Editing an antibody Fv against a cupin domain-containing protein

The target is a cupin domain-containing protein: MKVMDVSAAAAAAVSANPTRPATAVVHDTPAVRLVVFRIEPGQQVAPHTNPGTVLLTVLSGRGTISGDGETHEVGEGSLVAYSRGELHAMRAGAEPFCLLATIIHPA

The starting Fv, numbered sequentially along each chain: VH: EVQLVQSGAEVKKPGASVKVSCKASGFIIADHRIHWVRQRPGQGLEWIGWIKASYGKSMFDPKFQGKARITVDASISTAYLELSRLRSDDTAVYYCSRLLLRYWGQGTLVTVSS VL: AVVMTQTPLSLPVTLGQPASISCKSSQSLVPKFGYYMLNWFQQRPGQSPKRLIYLASRRDSGVPDRFSGSGSGTDFTLKISRVEAEDLGVYYCWQSQQDPITFGQGTKLEIK

This is the structural model for those sequences.
């Protein structure tokens, strides 16, 4: 069994580019990939798709999450479940917005 | 795998109603917007509307309000388009679709003639 | 409602040559997250539409890189860098920015 502190991983995550959200892969297997995001105010994860099933769990903060022409404001404890291939995007509100992305790969 | 399978072709007289079905597999139909679009012979596409049954919400192009009704029976994973007061210019192929028109059913030809 | 206008409505091309299709909206499309909700699809005869481009410039999965989309505001373009025989069909733009979703009239791509 593997025990992970995903909130600590999000806080420690680094950006490849200072203007983009910080990310870290915390678990990566043939079946599932787990990625943490820290999105600062003024940053976003641009609209994109994934061939797998994506679950977004809000770890801290508040922000905006979009998919399939819908936009929702969400906060700590929220979970968003996307269909395969659904468009998704995320944007921070006034404070750091931390997410766990659970990506279930296609069979 | 995501699939949308529609009911077979229909022939109707003017003034009648028609109900076209769209059976979904590979996702929970009520949790997604299911769109209906039509294509009249030799013409482009017309968006009719969408339903998201889990939220109890739907939206229609104004020209189809009062003419079109969209419903979902989640127990059999099926969306329906019902058109009333059919006219000859309602002759078209009717499509169901999801994910902002990424996935499409095979289409259902509805012919309205006297 | 936002009216989408395509030009040309018929586009005869020679295989291996480029093709370009214009799509204009009656209203400026407002970007979402910095991206336009402007889309393109291909429809072959007797088939359902197939999405090619979303967010004005993103290729859908499995779409060849010879297809590209661009544009902003009211003016959008689909380009095919080298037309192949399998590209025959009708191409539509549509906006998903606001309801009602509206489509261009279509552009029929024909091989000379």
């Amino acid at each position: 069994m593997k025990v992970m502190d995903v909130s600590a991983a999000a806080a420690a995550a680094v950006s490849a580019n200072p203007t983009r959200p910080a990310t870290a892969v915390v678990h990566d297997t043939p079946a599932v990939r787990l990625v943490v995001f820290r999105i600062e105010p003024g940053q976003q994860v641009a609209p994109h798709t994934n061939p797998g099933t994506v679950l977004l769990t809000v770890l801290s903060g508040r922000g905006t999450i979009s998919g399939d022409g819908e936009t929702h404001e969400v906060g700590e404890g929220s979970l968003v479940a996307y269909s395969r291939g659904e468009l998704h995007a995320m944007r921070a509100g006034a404070e750091p917005f931390c997410l766990l992305a659970t990506i279930i790969h296609p069979a | 795998e995501v699939q949308l399978v529609q009911s077979g072709a229909e022939v109707k007289k003017p003034g009648a109603s028609v109900k076209v079905s769209c059976k979904a597999s590979g996702f929970i139909i009520a949790d997604h917007r299911i769109h209906w679009v039509r294509q009249r012979p030799g013409q482009g596409l017309e968006w009719i509307g969408w339903i998201k049954a889990s939220y109890g919400k739907s939206m229609f192009d104004p020209k189809f309000q009062g003419k079109a009704r969209i419903t979902v029976d989640a127990s059999i994973s099926t969306a329906y388009l019902e058109l009333s007061r059919l006219r000859s210019d309602d002759t078209a192929v009717y499509y169901c679709s999801r994910l902002l028109l990424r996935y499409w059913g095979q289409g259902t030809l509805v012919t309205v003639s006297s | 409602a936002v009216v989408m206008t395509q030009t040309p409505l018929s586009l005869p091309v020679t295989l291996g040559q480029p093709a370009s299709i214009s799509c204009k909206s009656s209203q400026s499309l407002v970007p979402k997250f910095g991206y336009y909700m402007l889309n393109w699809f291909q429809q072959r005869p007797g088939q359902s539409p197939k999405r090619l481009i979303y967010l004005a410039s993103r290729r859908d999965s499995g779409v060849p890189d010879r297809f590209s989309g661009s544009g902003s505001g009211t003016d959008f373009t689909l380009k095919i860098s080298r037309v192949e025989a399998e590209d025959l069909g009708v191409y539509y733009c549509w906006q998903s920015q606001q309801d009602p979703i509206t489509f261009g009239q279509g552009t029929k791509l024909e091989i000379k």

None of these binders has been made or tested, and every structure and binding effect is a prediction.

What do light Phe33Thr and light Gly34Asn do in CDR-L1? Phe33 hydrogen-bonds through its backbone to target Gln44 and nestles among target Gln44, Pro47, Ser66, Ala89 and Arg91, while Gly34 grazes Gln44.

Result: Predicted binding is weaker, and the variant cannot be placed reliably on the target. Threonine may be too small to replace the ring, though either edit could be responsible.

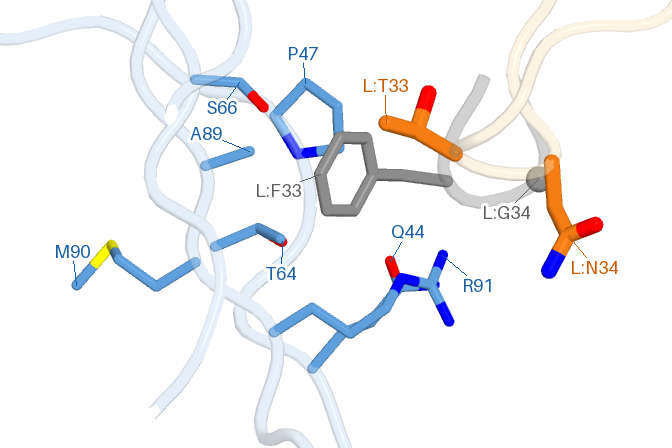
Light Phe33Thr and Gly34Asn near target Gln44, Pro47 and Arg91, with old side chains gray, new ones orange and target residues blue. Here and below, any dashes link polar atoms that lie close in one sampled model; the text counts only contacts that most of the models share.

How does light Phe33Met fare with light Arg58Gln? The first replaces the same ring, and the second replaces a CDR-L2 arginine that hydrogen-bonds to the backbone of target Pro47.

Result: Predicted affinity is far lower, with no trustworthy pose. Methionine is hydrophobic but lacks a flat face, and glutamine has less reach than arginine, so both contacts may suffer.

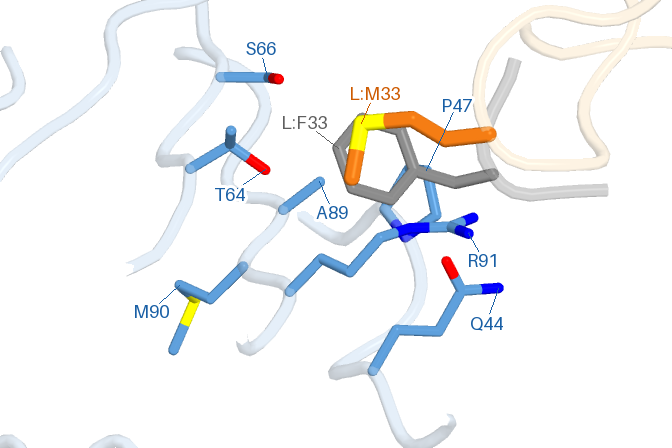
Light Phe33Met among target Gln44, Pro47, Ala89 and Arg91.

What follows from heavy Tyr55His and heavy Arg102Tyr? Tyr55 in CDR-H2 brushes target Glu70 and His72, and Arg102 in CDR-H3 just reaches target Gly85.

Result: The variant comes out far behind in the prediction. Its pose is uncertain, and such faint original contacts do not explain the drop.

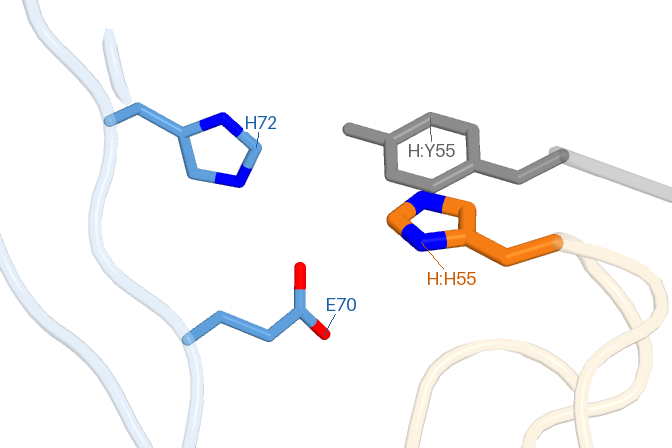
Heavy Tyr55His beside target Glu70 and His72.

What about heavy Tyr55Leu with light Arg58Pro? These replace the ring near target Glu70 and His72 and the arginine bonded to target Pro47.

Result: This is expected to be a weaker binder, and its placement is unresolved. Proline cannot donate the arginine's hydrogen bond, which is one plausible cause.

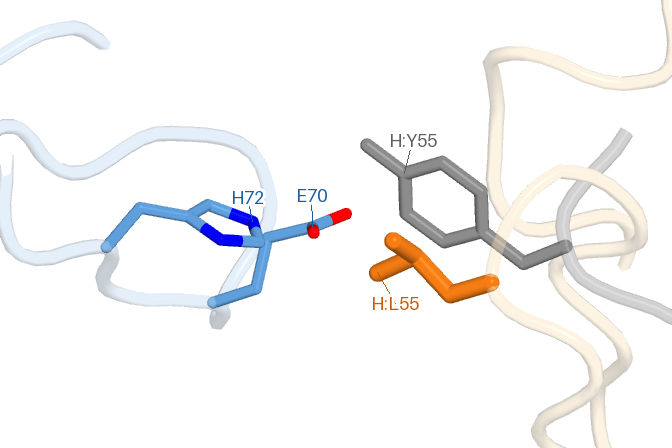
Heavy Tyr55Leu beside target Glu70 and His72.

What happens with heavy Leu99Gln and light Met37Tyr? Leu99 in CDR-H3 rests against target Glu86, and Met37 in CDR-L1 against target Leu87.

Result: Predicted binding is stronger, and this variant replaces the starting design as the baseline. Both contacts persist, and heavy Gln99 adds a hydrogen bond to the backbone of target Arg84. An amide probably suits this polar loop, although the tyrosine may also contribute.

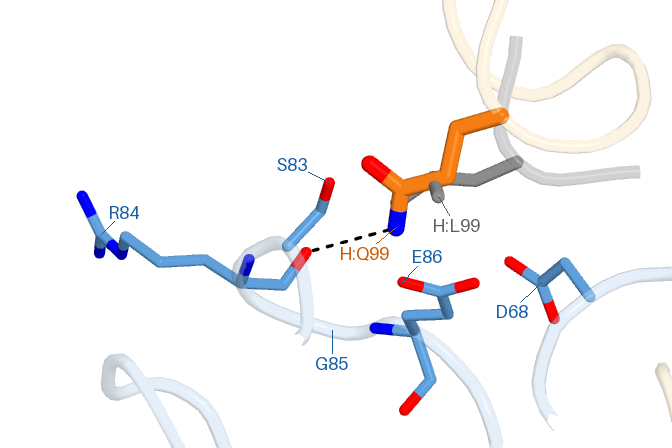
Heavy Leu99Gln near target Ser83, Arg84 and Glu86.

How do light Phe33Pro and light Leu55Glu compare with the baseline? Phe33 occupies its patch around target Ala89, now including Met90, and Leu55 in CDR-L2 lies against target Pro47 and Leu87.

Result: Predicted affinity is much lower, and no dependable pose emerges. Proline removes both the aromatic ring and the backbone NH, while glutamate brings charge to a hydrophobic surface. Either could be costly.

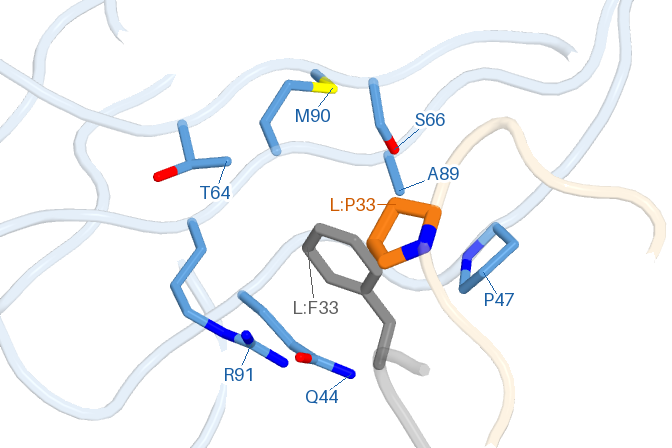
Light Phe33Pro, overlaid on the earlier design's pose, near target Gln44, Pro47 and Arg91.

What is the effect of heavy Tyr55Arg with light Gly34Asp? In the baseline, Tyr55 leans on target His72 and Gly34 skims target Gln44.

Result: The variant comes out ahead in the prediction and becomes the baseline. Heavy Arg55 only grazes target His72, and light Asp34 lightly meets target Gln44 and Arg91. With so little contact, the gain may reflect attraction to the opposite charges of target Glu70 and Arg91.

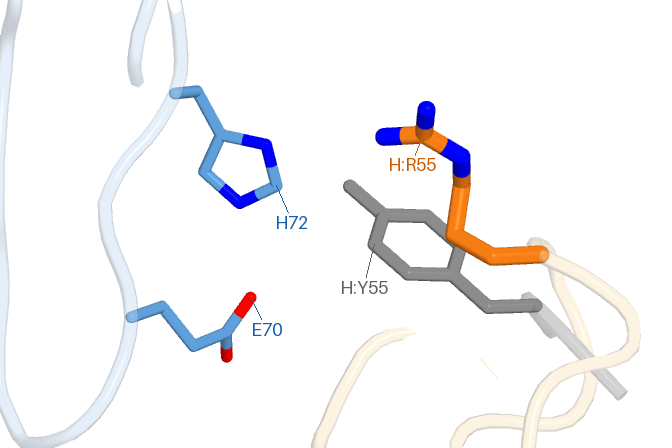
Heavy Tyr55Arg beside target Glu70 and His72.

Where do light Tyr35Ala and light Gln98Asp lead? Tyr35 in CDR-L1 covers target Ala46 and Pro47, while Gln98 in CDR-L3 has no lasting target contact.

Result: Predicted binding is weaker. Light Ala35 keeps target Pro47 but loses Ala46, and light Tyr54 leaves target Thr49. Reduced coverage of this target loop is the likely cost.

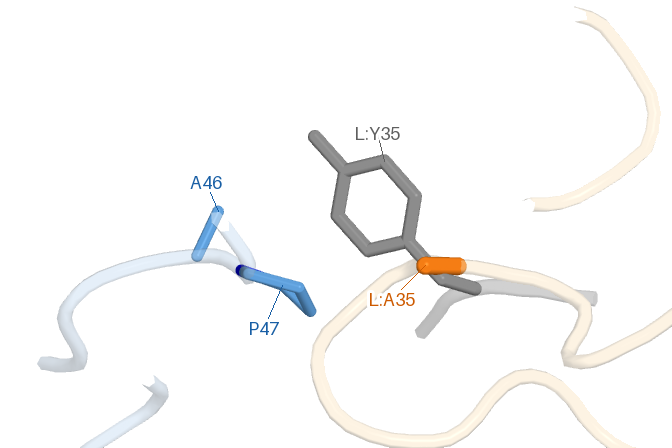
Light Tyr35Ala beside target Ala46 and Pro47.

What if light Asp34Gly accompanies light Arg58Lys? Asp34 sits at the edge of target Gln44 and Arg91, and Arg58 bonds to the backbone of target Pro47.

Result: A weaker binder is expected. Light Gly34 still brushes target Gln44, but light Lys58 holds no steady contact. Lysine keeps the charge, so arginine's reach and bonding geometry may be what matter.

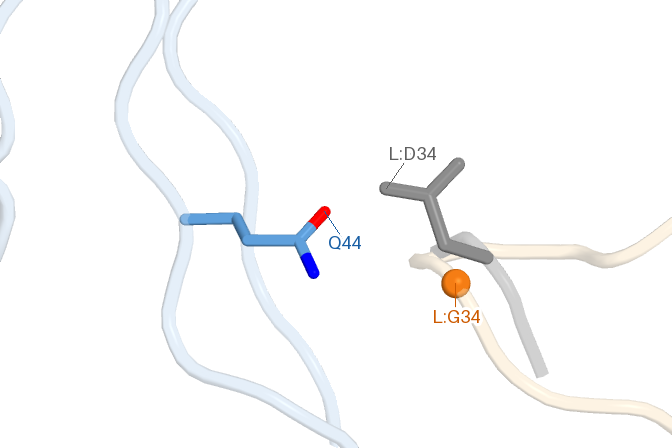
Light Asp34Gly beside target Gln44.

And if light Asp34Gly comes with light Pro100Arg? The same aspartate near target Gln44 and Arg91 goes, along with a CDR-L3 proline that has no regular target contact.

Result: Predicted affinity is about unchanged, and the baseline stays. Neither new residue engages the target, and heavy Arg102 loses a hydrogen bond to the backbone of target Gly85. The edits may each matter little, or they may cancel.

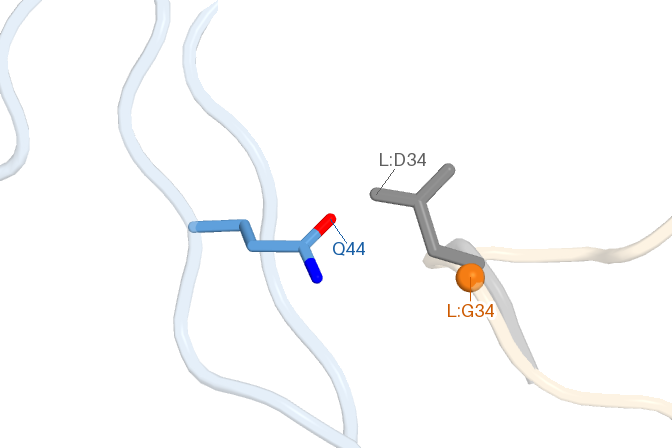
Light Asp34Gly with target Gln44 alongside.

How do light Phe33Trp and light Arg58Leu perform? Phe33 lies among target Gln44, Ala89, Arg91 and their neighbors, and Arg58 holds the backbone of target Pro47.

Result: Predicted binding is far weaker, without a reliable pose. Tryptophan may be too bulky for the site, and leucine's side chain cannot form the hydrogen bond.

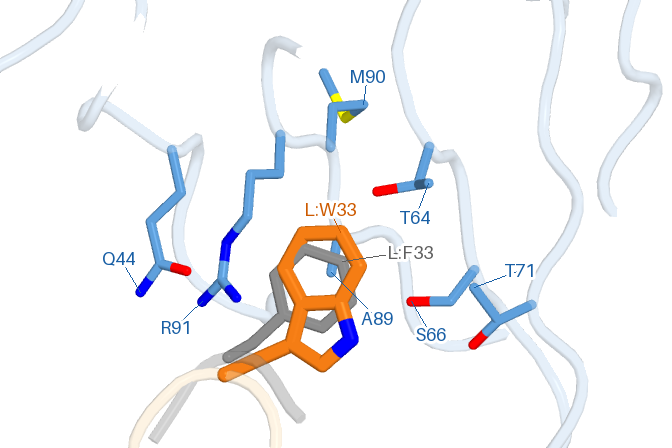
Light Phe33Trp among target Gln44, Ser66, Ala89 and Arg91.

What comes of heavy His32Tyr and light Lys32Val? His32 in CDR-H1 just meets target Ser83, and Lys32 in CDR-L1 lies along target Thr71.

Result: The variant falls far behind in the prediction. Heavy Tyr32 hydrogen-bonds to target Ser83, but light Val32 loses touch with the target. Heavy Gln99 gains packing against target Asp68 and Glu86, yet it and heavy Arg102 lose their bonds to the backbone of target Arg84 and Gly85. Those losses seem to outweigh the new bond.

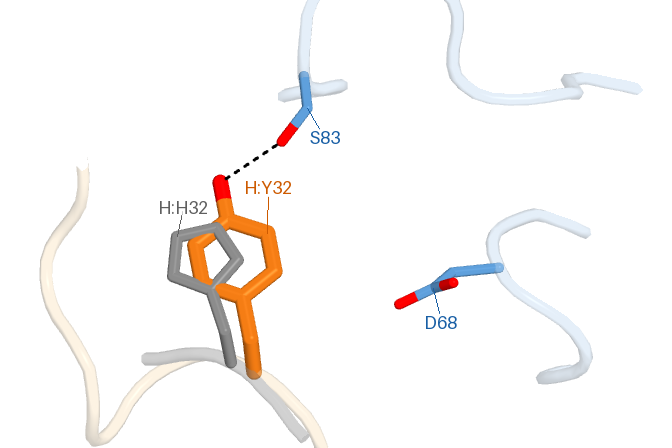
Heavy His32Tyr near target Asp68 and Ser83.

What do heavy Lys52His and heavy Arg98Val change? Lys52 in CDR-H2 forms a salt bridge with target Glu70, and Arg98 in CDR-H3 hydrogen-bonds to target Ser83.

Result: Predicted affinity is lower. Both interactions vanish, heavy His52 merely grazes target Ser83, and heavy-chain bonds to target Gly69 and Gly85 also go. New backbone bonds from heavy Gly26 and Asp31 to target Arg84 and Ser83 apparently cannot compensate.

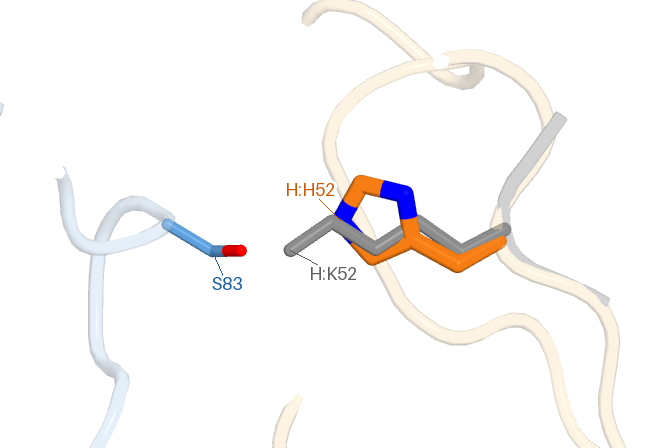
Heavy Lys52His near target Ser83, with the old binder overlaid on the new pose.

How does light Asp34Leu fare with light Tyr54Phe? Asp34 borders target Gln44 and Arg91, and the framework residue Tyr54 rests on target Thr49 and Leu87.

Result: This is expected to be a much weaker binder, and its pose is unsettled. Both edits remove polar groups beside polar target residues, which may explain the decline.

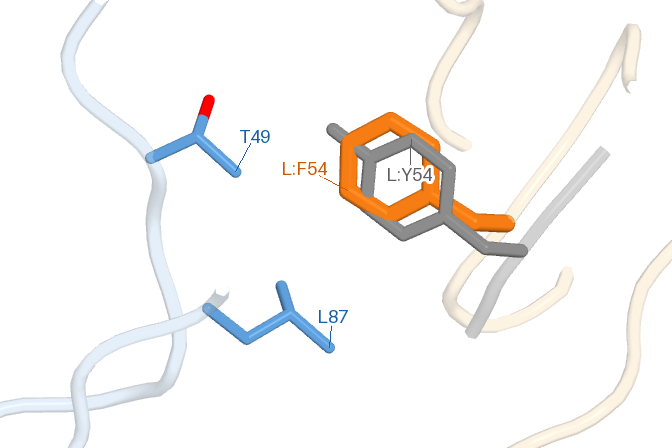
Light Tyr54Phe beside target Thr49 and Leu87.

What happens when light Gln98Asp and light Pro100Arg are combined? Neither of the original CDR-L3 residues touches the target consistently.

Result: Predicted affinity is higher, and both edits join the baseline. Neither new residue makes steady contact, but light Lys32 gains a hydrogen bond to the backbone of target Gly69, and light Tyr37 settles against target Asp68 and Gly69. Meanwhile heavy Arg33 loses its bond to target Gly69, and light Tyr54 leaves target Thr49. The benefit seems indirect, perhaps through a shift in neighboring loops.

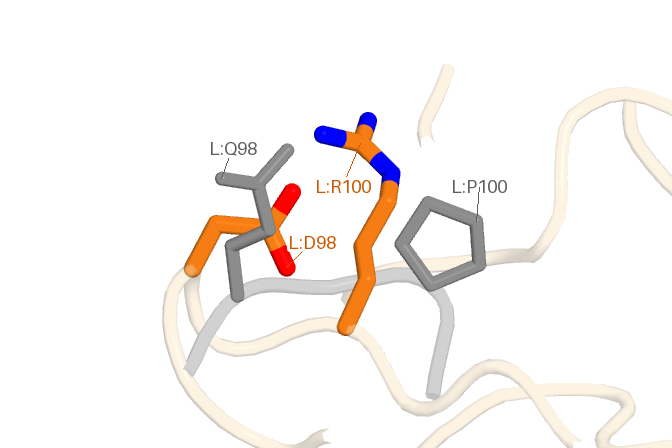
Light Gln98Asp and Pro100Arg, with no target residue near enough to draw.

What about heavy Leu100Thr with light Asp34Gln? Leu100 in CDR-H3 presses against target Asp68, and Asp34 now hydrogen-bonds to target Gln44.

Result: Predicted binding is much weaker. Heavy Thr100 keeps its contact, but light Gln34 only brushes target Gln44. Heavy Arg98 and Gln99 lose their bonds to target Ser83 and Arg84. Gains elsewhere, including a bond from heavy His32 to target Ser83, appear insufficient.

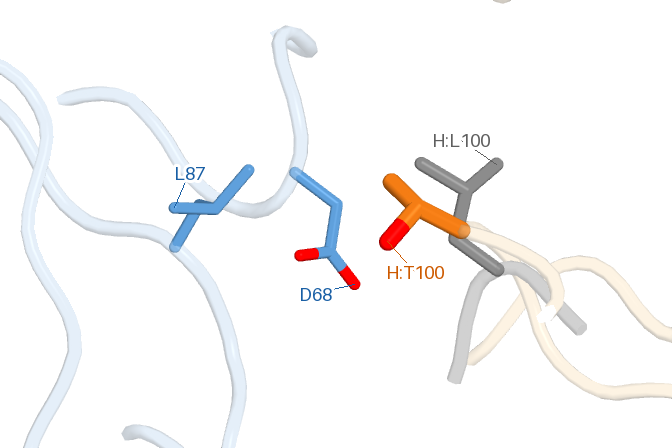
Heavy Leu100Thr near target Asp68 and Leu87, with the old binder overlaid on the new pose.

Where do light Asp34His and light Leu55Ile leave the design? Asp34 bonds to target Gln44, and Leu55 sits against target Leu87.

Result: It comes out far behind in the prediction. Both new side chains make only glancing contact, and light Lys32 and Tyr37 lose their respective holds on target Gly69 and Asp68. The missing aspartate bond and isoleucine's different branching could each loosen the fit.

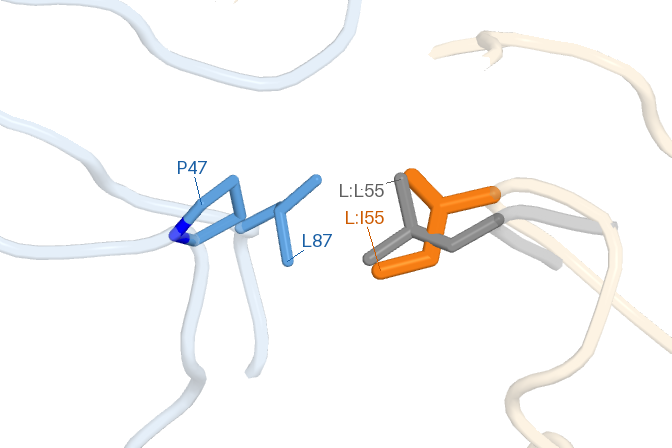
Light Leu55Ile beside target Pro47 and Leu87.

What follows from heavy Arg55Asn and heavy Leu100Phe? Arg55 lies against target His72, and Leu100 against target Asp68.

Result: Predicted affinity is far lower. Heavy Asn55 loses contact, while heavy Phe100 covers target Asp68 and Gly69. Light Lys32 and Tyr37 lose their contacts there, and Tyr37 returns to target Leu87. The ring may crowd them out, though losing the arginine could matter too.

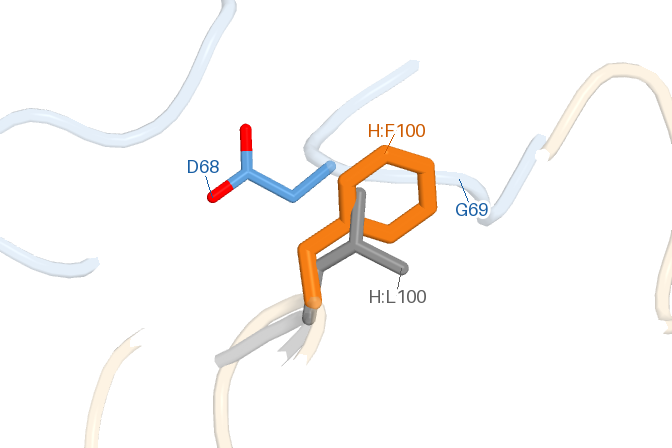
Heavy Leu100Phe beside target Asp68 and Gly69.

The best design carries heavy Tyr55Arg and Leu99Gln with light Gly34Asp, Met37Tyr, Gln98Asp and Pro100Arg. Its interface is confidently modelled, and its predicted binding is far stronger than that of the starting design: VH: EVQLVQSGAEVKKPGASVKVSCKASGFIIADHRIHWVRQRPGQGLEWIGWIKASRGKSMFDPKFQGKARITVDASISTAYLELSRLRSDDTAVYYCSRQLLRYWGQGTLVTVSS VL: AVVMTQTPLSLPVTLGQPASISCKSSQSLVPKFDYYYLNWFQQRPGQSPKRLIYLASRRDSGVPDRFSGSGSGTDFTLKISRVEAEDLGVYYCWQSQDDRITFGQGTKLEIK

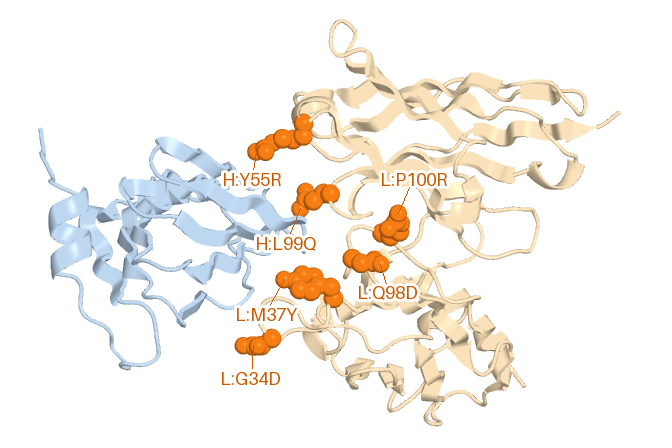
The whole final complex, with the target pale blue, the binder pale orange and side chains that differ from the start as orange spheres.

Because the edits come in pairs, preferences at single positions are inferences. On the light chain, the predictions favor the medium-sized aromatic ring of Phe33 among target Gln44, Pro47, Ser66, Ala89, Met90 and Arg91, with the small acidic Asp34 bonding to target Gln44. Target Pro47 suits the ring of light Tyr35 and a long hydrogen-bond donor, light Arg58, at its backbone. Target Leu87 suits hydrophobic cover from light Tyr54 and Leu55. Light Lys32 and Tyr37 hold the target loop at Asp68 and Gly69, perhaps helped indirectly by light Asp98 and Arg100.

On the heavy chain, the predictions favor positive side chains, with Arg33 and Lys52 pairing with target Glu70 and Arg55 resting on target His72. They also favor hydrogen-bond donors, heavy Arg98 and Gln99, facing target Ser83 and Arg84, and the aliphatic heavy Leu100 against target Asp68.

The predictions argue against replacing light Phe33 or Arg58, even with similar residues, and against trimming light Tyr35, reshaping light Leu55 or heavy Leu100, or removing positive charge near target Glu70. They also disfavor gaining a new contact at the expense of the hydrogen bonds around it.